# Side-chain swaps in a minibinder against a DUF4142 protein

The target is a DUF4142 domain-containing protein from Hymenobacteraceae.

Target sequence: MKKNMLRTARAGKALLLACLVWAVTSCATTDMGGSTGGSGTGTGATSTAQADQAFIETAAGGQQLRLRLSEVAVQKTANLEAREFAKAVVTNHTKSVAELKGIAQQLRVTYPMALPSGRQAVYDRVTQLTGSDFDRAFAREMELAYQQDIALYQNSATAAGNLALRGFIIKTTPVLQGQLRLATQLKNILP

Starting binder: RLRRMLRFMRQQYREFMRNIRRMRRFGREMGGDDDSFEDDIEQNRQMFMLFMRFMLRRIRRRLR

Folding the sequences together gives this model.
Amino acid sequence: MKKNMLRTARAGKALLLACLVWAVTSCATTDMGGSTGGSGTGTGATSTAQADQAFIETAAGGQQLRLRLSEVAVQKTANLEAREFAKAVVTNHTKSVAELKGIAQQLRVTYPMALPSGRQAVYDRVTQLTGSDFDRAFAREMELAYQQDIALYQNSATAAGNLALRGFIIKTTPVLQGQLRLATQLKNILP
Amino acid sequence: RLRRMLRFMRQQYREFMRNIRRMRRFGREMGGDDDSFEDDIEQNRQMFMLFMRFMLRRIRRRLR
């Protein structure tokens, strides 16, 4: 009991200290996540610009769905945990959308602002709900959206040709995984 | 039940720490802007802390 409470209470400080210690040993893991050798060995690698464009187009739809659902939830929900989650998503996605747009601009690729029809249908279906029905649908659809995008990011990490885009995928994937865990816990908390 | 929840929280902490280490390794390889990666690490930490607050509220509700 004492050790578990101390570990939980000190999580913030332990995170900072552990990050510093482990920074020195990082090279081997980057080789697993990186694909520098892969980009030089396959004939499919000559189409890395097409893979980067396809990633940006698909990822934009996911970013926009989660952002717009969360913006609605901030205004609409009376549930404390749902509002906390939605506010965190808005803050994160405002930054990550700007980052991906910047990468798209560097690559001369359009970042599509319009939701694809399937994602638009999810948005319309969730946002016409009210009260606890909205809260449950919001949490469920956010969980599903994160699962889809985490799979996209994981499948794209080795195929991305542009270094900035690969960096974006690697640094954003853990944030998406954390947000997925929050969406799952929100779903479990809601009545 | 409480033991399973605490074990789950410890597992999530370990996974969070592995992710931070991966982010820092890649940031160094990019020759990176330290301010940019520190902001991303801070957002990751904030998400983890929010997760811990949700779990603590669940534990408190079960203890009452």

Every structure and binding effect described here is inferred by computation rather than observed in an experiment.

## Asn19→Gln and Met47→Leu

Asn19→Gln and Met47→Leu in the binder: keep or toss? Keep; predicted binding improves greatly over the starting design.

Gln19, one carbon longer than asparagine, still rests against target Pro174 and adds a hydrogen bond to Gln177. On the binder's second helix, Leu47 gives up methionine's contact with target Ala88 but holds on to Gln179 and Leu182. The binder also repositions, bringing its Arg57 against target Leu80. Either swap could be responsible, and both carry forward in the reference, the design that later variants build on and are compared with.

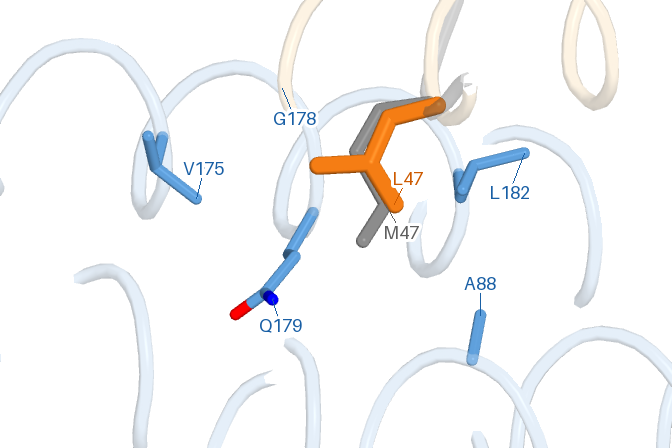
Met47→Leu near target Ala88, Gln179 and Leu182, with the old binder laid onto the new pose, the old side chain gray, the new one orange and target residues blue. Here and below, any dashes link polar atoms that lie close in one sampled model; the text follows the consensus of the predictions, so the two can differ.

## Arg24→Phe, Arg28→Asp and Leu50→His

Do Arg24→Phe, Arg28→Asp and Leu50→His compromise recognition of the target? Yes, severely, according to the prediction.

The variant has no reliable placement on the target, so only the old contacts offer clues. Neither arginine makes lasting contact, whereas Leu50 lies against target Glu84 and Leu182. A polar histidine ring may be a poor substitute at that hydrophobic contact.

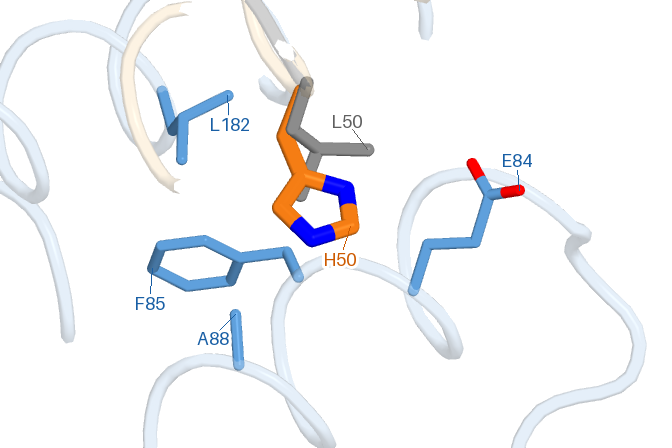
Leu50→His, laid onto the reference pose, near target Glu84, Phe85, Ala88 and Leu182.

## Asp33→Leu, Ser36→Glu and Leu47→Tyr

What happens to binding if we go with Asp33→Leu, Ser36→Glu and Leu47→Tyr? It is predicted to get much weaker.

No dependable complex emerges. In the reference, Asp33 sits in the binder's loop without a steady partner, and Ser36 only grazes target Lys95, Glu99 and Lys171. Leu47 is more engaged, nestling against target Gln179 and Leu182, where tyrosine may be too bulky.

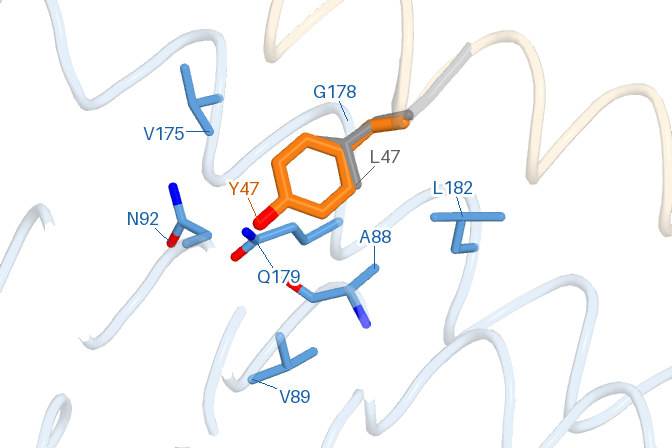
Leu47→Tyr, laid onto the reference pose, near target Ala88, Val175, Gln179 and Leu182.

## Phe8→Asp, Arg22→Gly and Phe48→Tyr

Are Phe8→Asp, Arg22→Gly and Phe48→Tyr worth keeping? No; modelled binding worsens sharply.

Phe8 and Phe48 brush target Gln185 and Arg181, respectively, while their replacements touch nothing consistently. The binder moves, gaining some contacts but losing the hydrogen bond from its Arg58 to target Gln185. Position 22 has no partner before or after, though flexible glycine could destabilize the first helix.

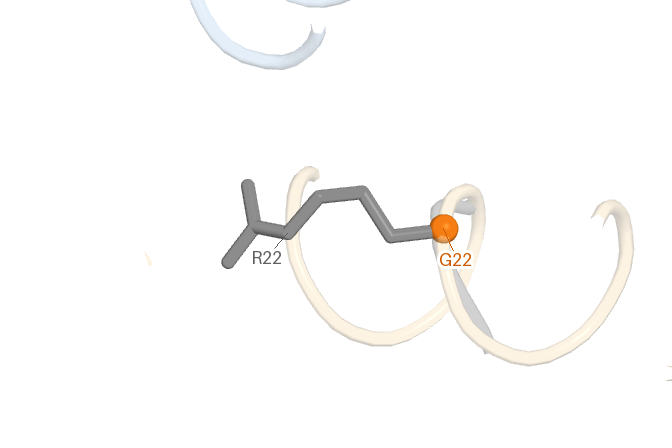
Arg22→Gly, with the old binder laid onto the new pose and no target residue close enough to draw.

## Phe51→Leu and Phe54→Met

Does recognition suffer with Phe51→Leu and Phe54→Met? Yes, it is predicted to suffer badly.

Leu51 keeps phenylalanine's target partners, Arg181, Leu182 and Gln185. Met54 retains target Glu81, Leu182 and Ile189 but drops Glu84. The binder settles differently, and its Asp39 gains a salt bridge to target Lys95. These modest changes don't explain so large a decline; perhaps broad aromatic rings cover this surface more snugly.

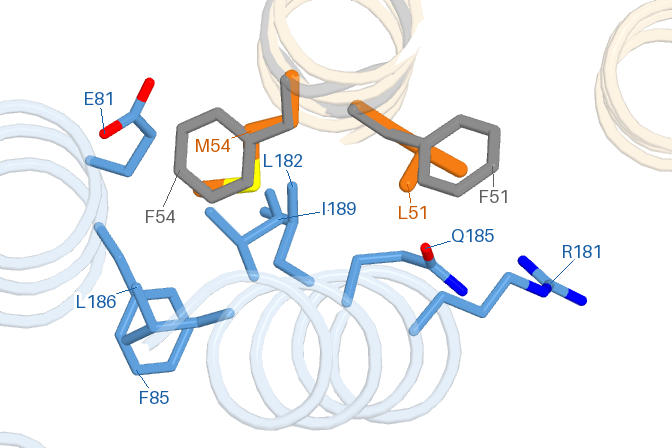
Phe51→Leu and Phe54→Met beside target Glu81, Arg181, Leu182, Gln185 and Ile189.

## Arg24→Trp, Met30→Tyr and Met55→Ser

How does binding respond to Arg24→Trp, Met30→Tyr and Met55→Ser? The computed result is far weaker binding.

Position 24 stays out of contact. Tyr30 presses on target Leu163 and Gly167, which methionine only skims, and Ser55 trades packing against target Gln185 for a hydrogen bond. But the binder shifts, and despite other gains, its Gln19 loses the bond to target Gln177, while its Met23 and Phe37 leave target Pro174 and Lys171. The new contacts apparently cannot repay those losses.

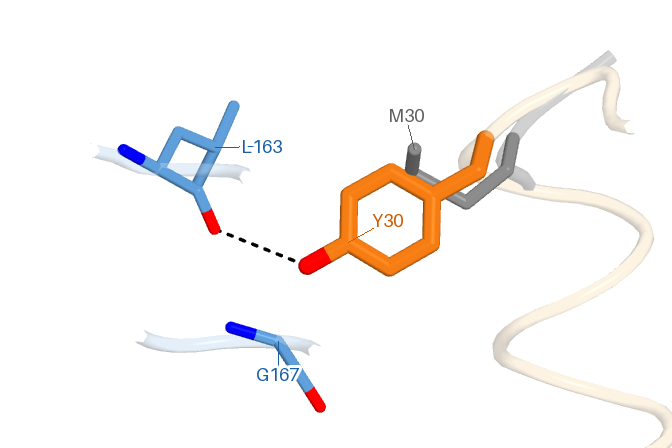
Met30→Tyr near target Leu163 and Gly167, with the old binder laid onto the new pose.

## Phe26→Asp and Phe54→Met

Phe26→Asp with Phe54→Met: keep or toss? Toss; expected binding falls steeply.

On the first helix, Phe26 covers target Ile170, a hydrophobic contact that small, charged aspartate does not make. In the altered pose, Met54 touches only target Glu81, losing Glu84, Leu182 and Ile189. Both helices thus give up a nonpolar foothold, which probably accounts for the drop.

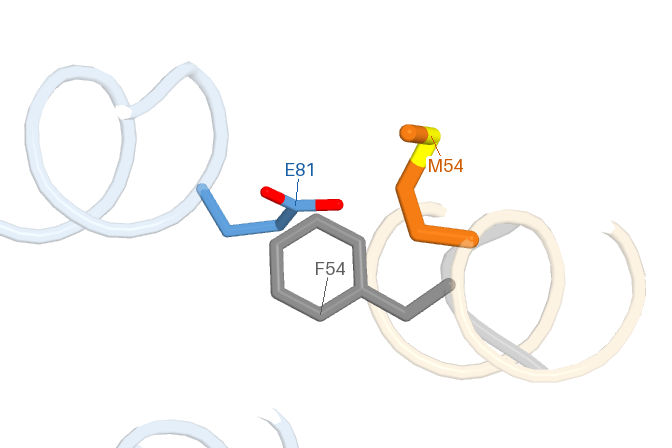
Phe54→Met beside target Glu81, with the old binder laid onto the new pose.

## Arg24→Ile and Leu50→Trp

Do Arg24→Ile and Leu50→Trp hurt recognition? Yes, the prediction is much poorer.

The binder's position becomes uncertain. Arg24 has no steady target contact to lose, which points to position 50. Tryptophan is hydrophobic, but its double ring may not fit where leucine meets target Glu84 and Leu182. Still, every variant replacing Arg24 has fared poorly, so that swap cannot be cleared.

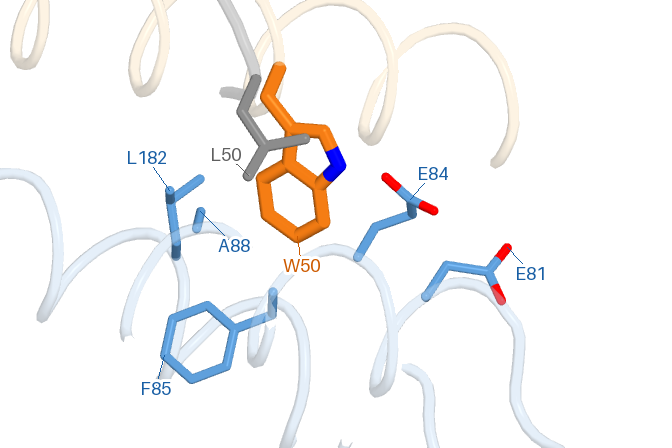
Leu50→Trp among target Glu81, Glu84, Phe85, Ala88 and Leu182.

## Arg28→Val and Leu50→Arg

What if we go with Arg28→Val and Leu50→Arg? Predicted binding gets far weaker.

Again, no trustworthy arrangement is found. Arginine at 50 could in principle pair with target Glu84, but it also brings a long, charged side chain to the spot where leucine meets target Leu182. That mismatch is a plausible cause, although valine, a poor helix former, could contribute at the non-contacting position 28.

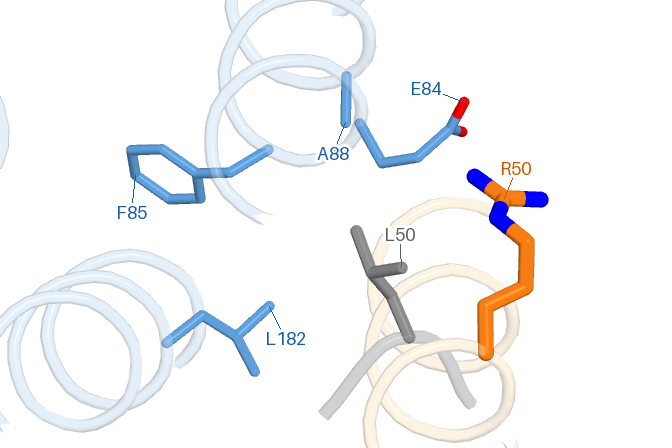
Leu50→Arg among target Glu84, Phe85, Ala88 and Leu182.

## Met30→Asp, Asp34→Tyr and Arg58→Leu

Should Met30→Asp, Asp34→Tyr and Arg58→Leu stay or go? Go; modelled binding worsens.

Arg58 hydrogen-bonds to target Gln185 and leans on Ile189. Leucine's side chain cannot hydrogen-bond, and it merely grazes Gln185. Asp30 loses methionine's light touch on target Leu163 and Gly167, while loop position 34 remains unengaged. The binder's Phe54 picks up target Gln185 as the pose adjusts, evidently too little to compensate.

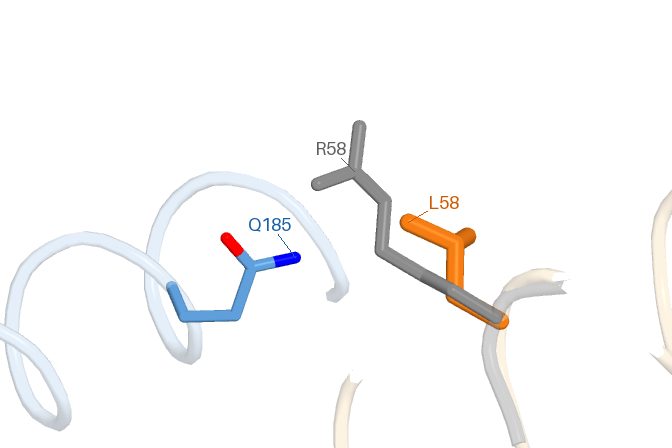
Arg58→Leu near target Gln185, with the old binder laid onto the new pose.

## Asp35→Trp, Leu47→Val and Leu50→Phe

Is recognition compromised by Asp35→Trp, Leu47→Val and Leu50→Phe? Yes, heavily, in the computed complex.

Trp35 reaches target Leu163, where aspartate has no partner, and Phe50 adds target Phe85 and Ala88 to leucine's contacts. The shorter Val47, however, only skims target Val175, Gln179 and Leu182, and the binder moves, separating its Arg57 from target Leu80. A larger residue at 50 and a smaller one at 47 may spoil the fit despite the added contacts.

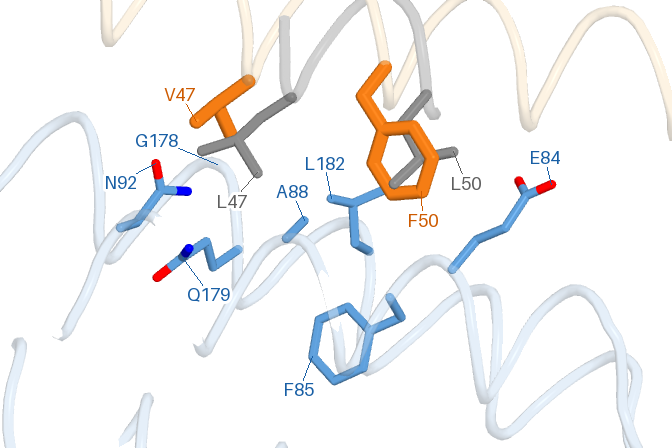
Leu47→Val and Leu50→Phe near target Glu84, Phe85, Ala88, Gln179 and Leu182.

## Arg25→Val, Gly32→Val and Asp39→Gln

Where do Arg25→Val, Gly32→Val and Asp39→Gln leave binding? Much weaker, by prediction.

Val25 loses arginine's faint contact with target Leu15, and Val32 newly brushes target Gly167. Gln39 hydrogen-bonds to target Lys95, which aspartate rests against, but removes a complementary negative charge. As the binder reorients, its Gln19, Asp40 and Leu50 lose their packing against target Pro174, Lys171 and Leu182, respectively. Replacing a flexible loop glycine may contribute to that rearrangement.

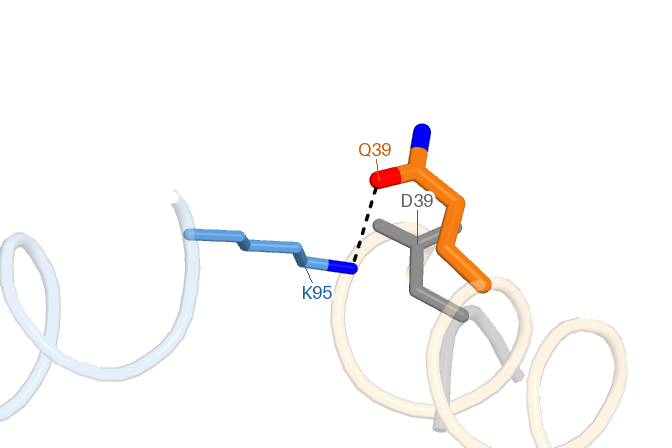
Asp39→Gln beside target Lys95.

## Met23→Arg and Asp39→Asn

Met23→Arg and Asp39→Asn: keep or toss? Toss; predicted binding is far worse.

This variant cannot be placed with any certainty. In the reference, Met23 lies against target Pro174, a nonpolar ring likely to suit methionine better than arginine. Asn39, like glutamine before it, removes the negative charge beside target Lys95. Either change could matter.

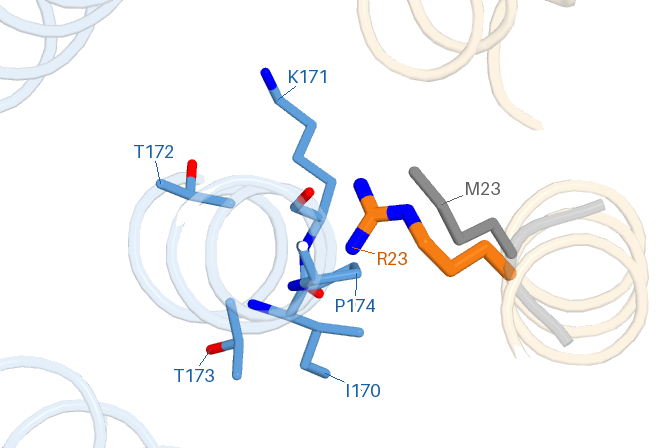
Met23→Arg, laid onto the reference pose, near target Ile170, Lys171 and Pro174.

## Phe37→Met and Phe48→Leu

Do Phe37→Met and Phe48→Leu impair recognition? Yes, a large loss is predicted.

Phe37 lies against target Lys171, whose long side chain can suit an aromatic face, and Met37 does not hold that contact. Leu48 loses phenylalanine's slight touch on target Arg181. The binder also moves, breaking the hydrogen bond between its Arg58 and target Gln185. That bond also disappears in the Phe48→Tyr variant, hinting that Phe48 helps set the pose.

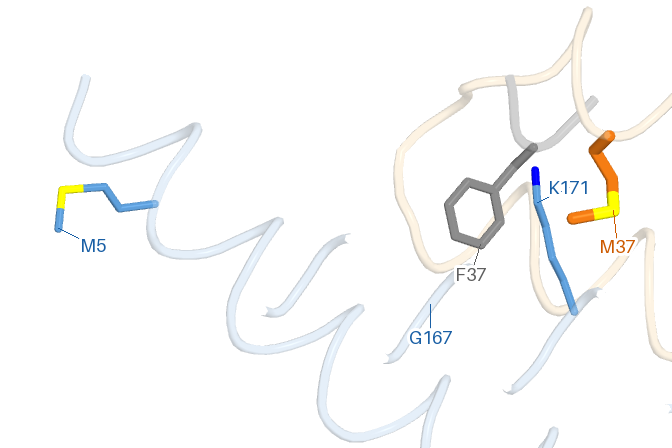
Phe37→Met near target Met5, Gly167 and Lys171.

## Phe26→Gln, Asn44→Pro and Phe51→Leu

What happens with Phe26→Gln, Asn44→Pro and Phe51→Leu? Binding is expected to weaken.

Gln26, like aspartate earlier, loses target Ile170. Leu51 keeps target Leu182 and Gln185 but not Arg181. Where Asn44 skims target Pro174 and Gly178, Pro44 meets Val175, though proline may kink the helix. The binder's Gln43 and Leu47 also reach that valine in the new pose, but its Phe37 leaves target Lys171 and its Asp40 loses a salt bridge to target Lys95. The losses seem to dominate.

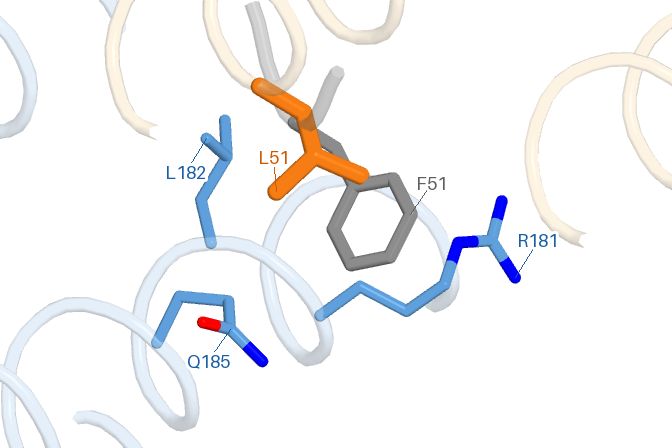
Phe51→Leu beside target Arg181, Leu182 and Gln185.

## Arg22→Leu, Asp39→Glu and Asp40→Tyr

Are Arg22→Leu, Asp39→Glu and Asp40→Tyr worth keeping? Yes; predicted binding improves.

Asp40 forms salt bridges with target Lys95 and Lys171 but sits near the like charge of Glu99. Tyr40 replaces that likely repulsion with a hydrogen bond to Glu99 and spreads across target Lys95, Ser96, Lys171, Thr172 and Val175. Both lysines still find acidic partners on the binder: the longer Glu39 pairs with Lys95, and Asp34 with Lys171.

The binder's Gln43 and Leu47 also gain contact with target Asn92 and Val175, while position 22 still touches nothing steadily. Tyr40 makes the most visible difference, but no swap is isolated, and all three carry forward.

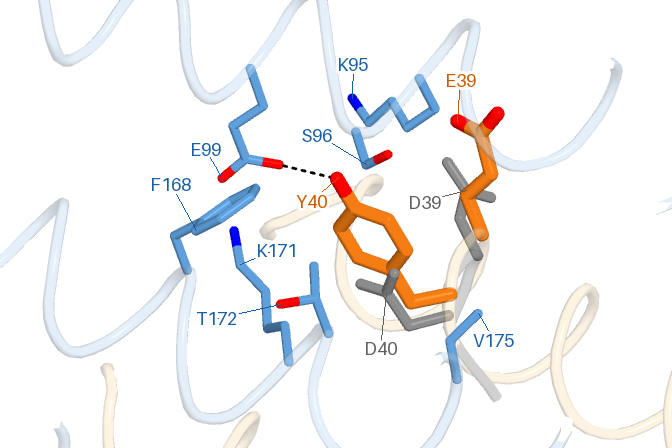
Asp39→Glu and Asp40→Tyr among target Lys95, Ser96, Glu99, Lys171, Thr172 and Val175.

## What this target wants

The best design combines Asn19→Gln, Arg22→Leu, Asp39→Glu, Asp40→Tyr and Met47→Leu. It has a confidently modelled interface and far better predicted binding than the start.

Final binder: RLRRMLRFMRQQYREFMRQIRLMRRFGREMGGDDDSFEEYIEQNRQLFMLFMRFMLRRIRRRLR

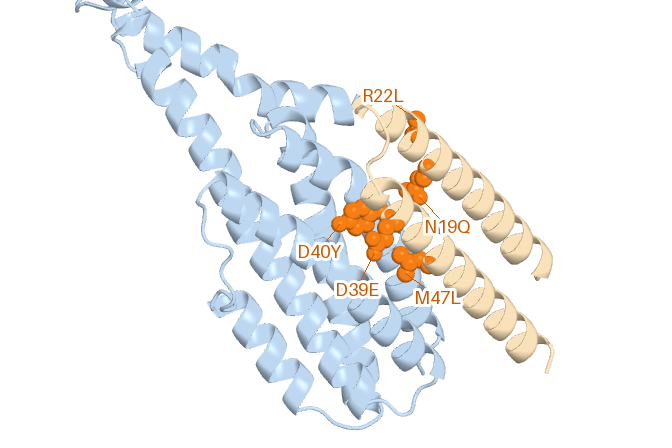
The final complex, with the target pale blue, the binder pale orange and side chains that differ from the start shown as orange spheres.

The predictions favor a hydrophobic stripe on the binder's second helix, centered on target Leu182: medium-sized leucines at 47 and 50, and phenylalanines at 51 and 54. Nearby, binder Met55 and Arg58 engage target Gln185, while binder Arg57 and Arg61 pair with target Glu81.

Around target Lys95 and Lys171, they favor aromatic rings at binder positions 37 and 40, supported by acids at 34 and 39. On the first helix, nonpolar Met23 and Phe26 cover target Pro174 and Ile170, and glutamines at 12 and 19 hydrogen-bond to target Arg181 and Gln177.

Because swaps are always tested in groups, the cautions are inferences. The predictions disfavor bulky or polar residues at binder position 50, tyrosine or valine at 47, polar residues at 23 and 26, neutral amides at 39, and replacing the interface phenylalanines. They also argue against new contacts that come at the cost of established ones elsewhere.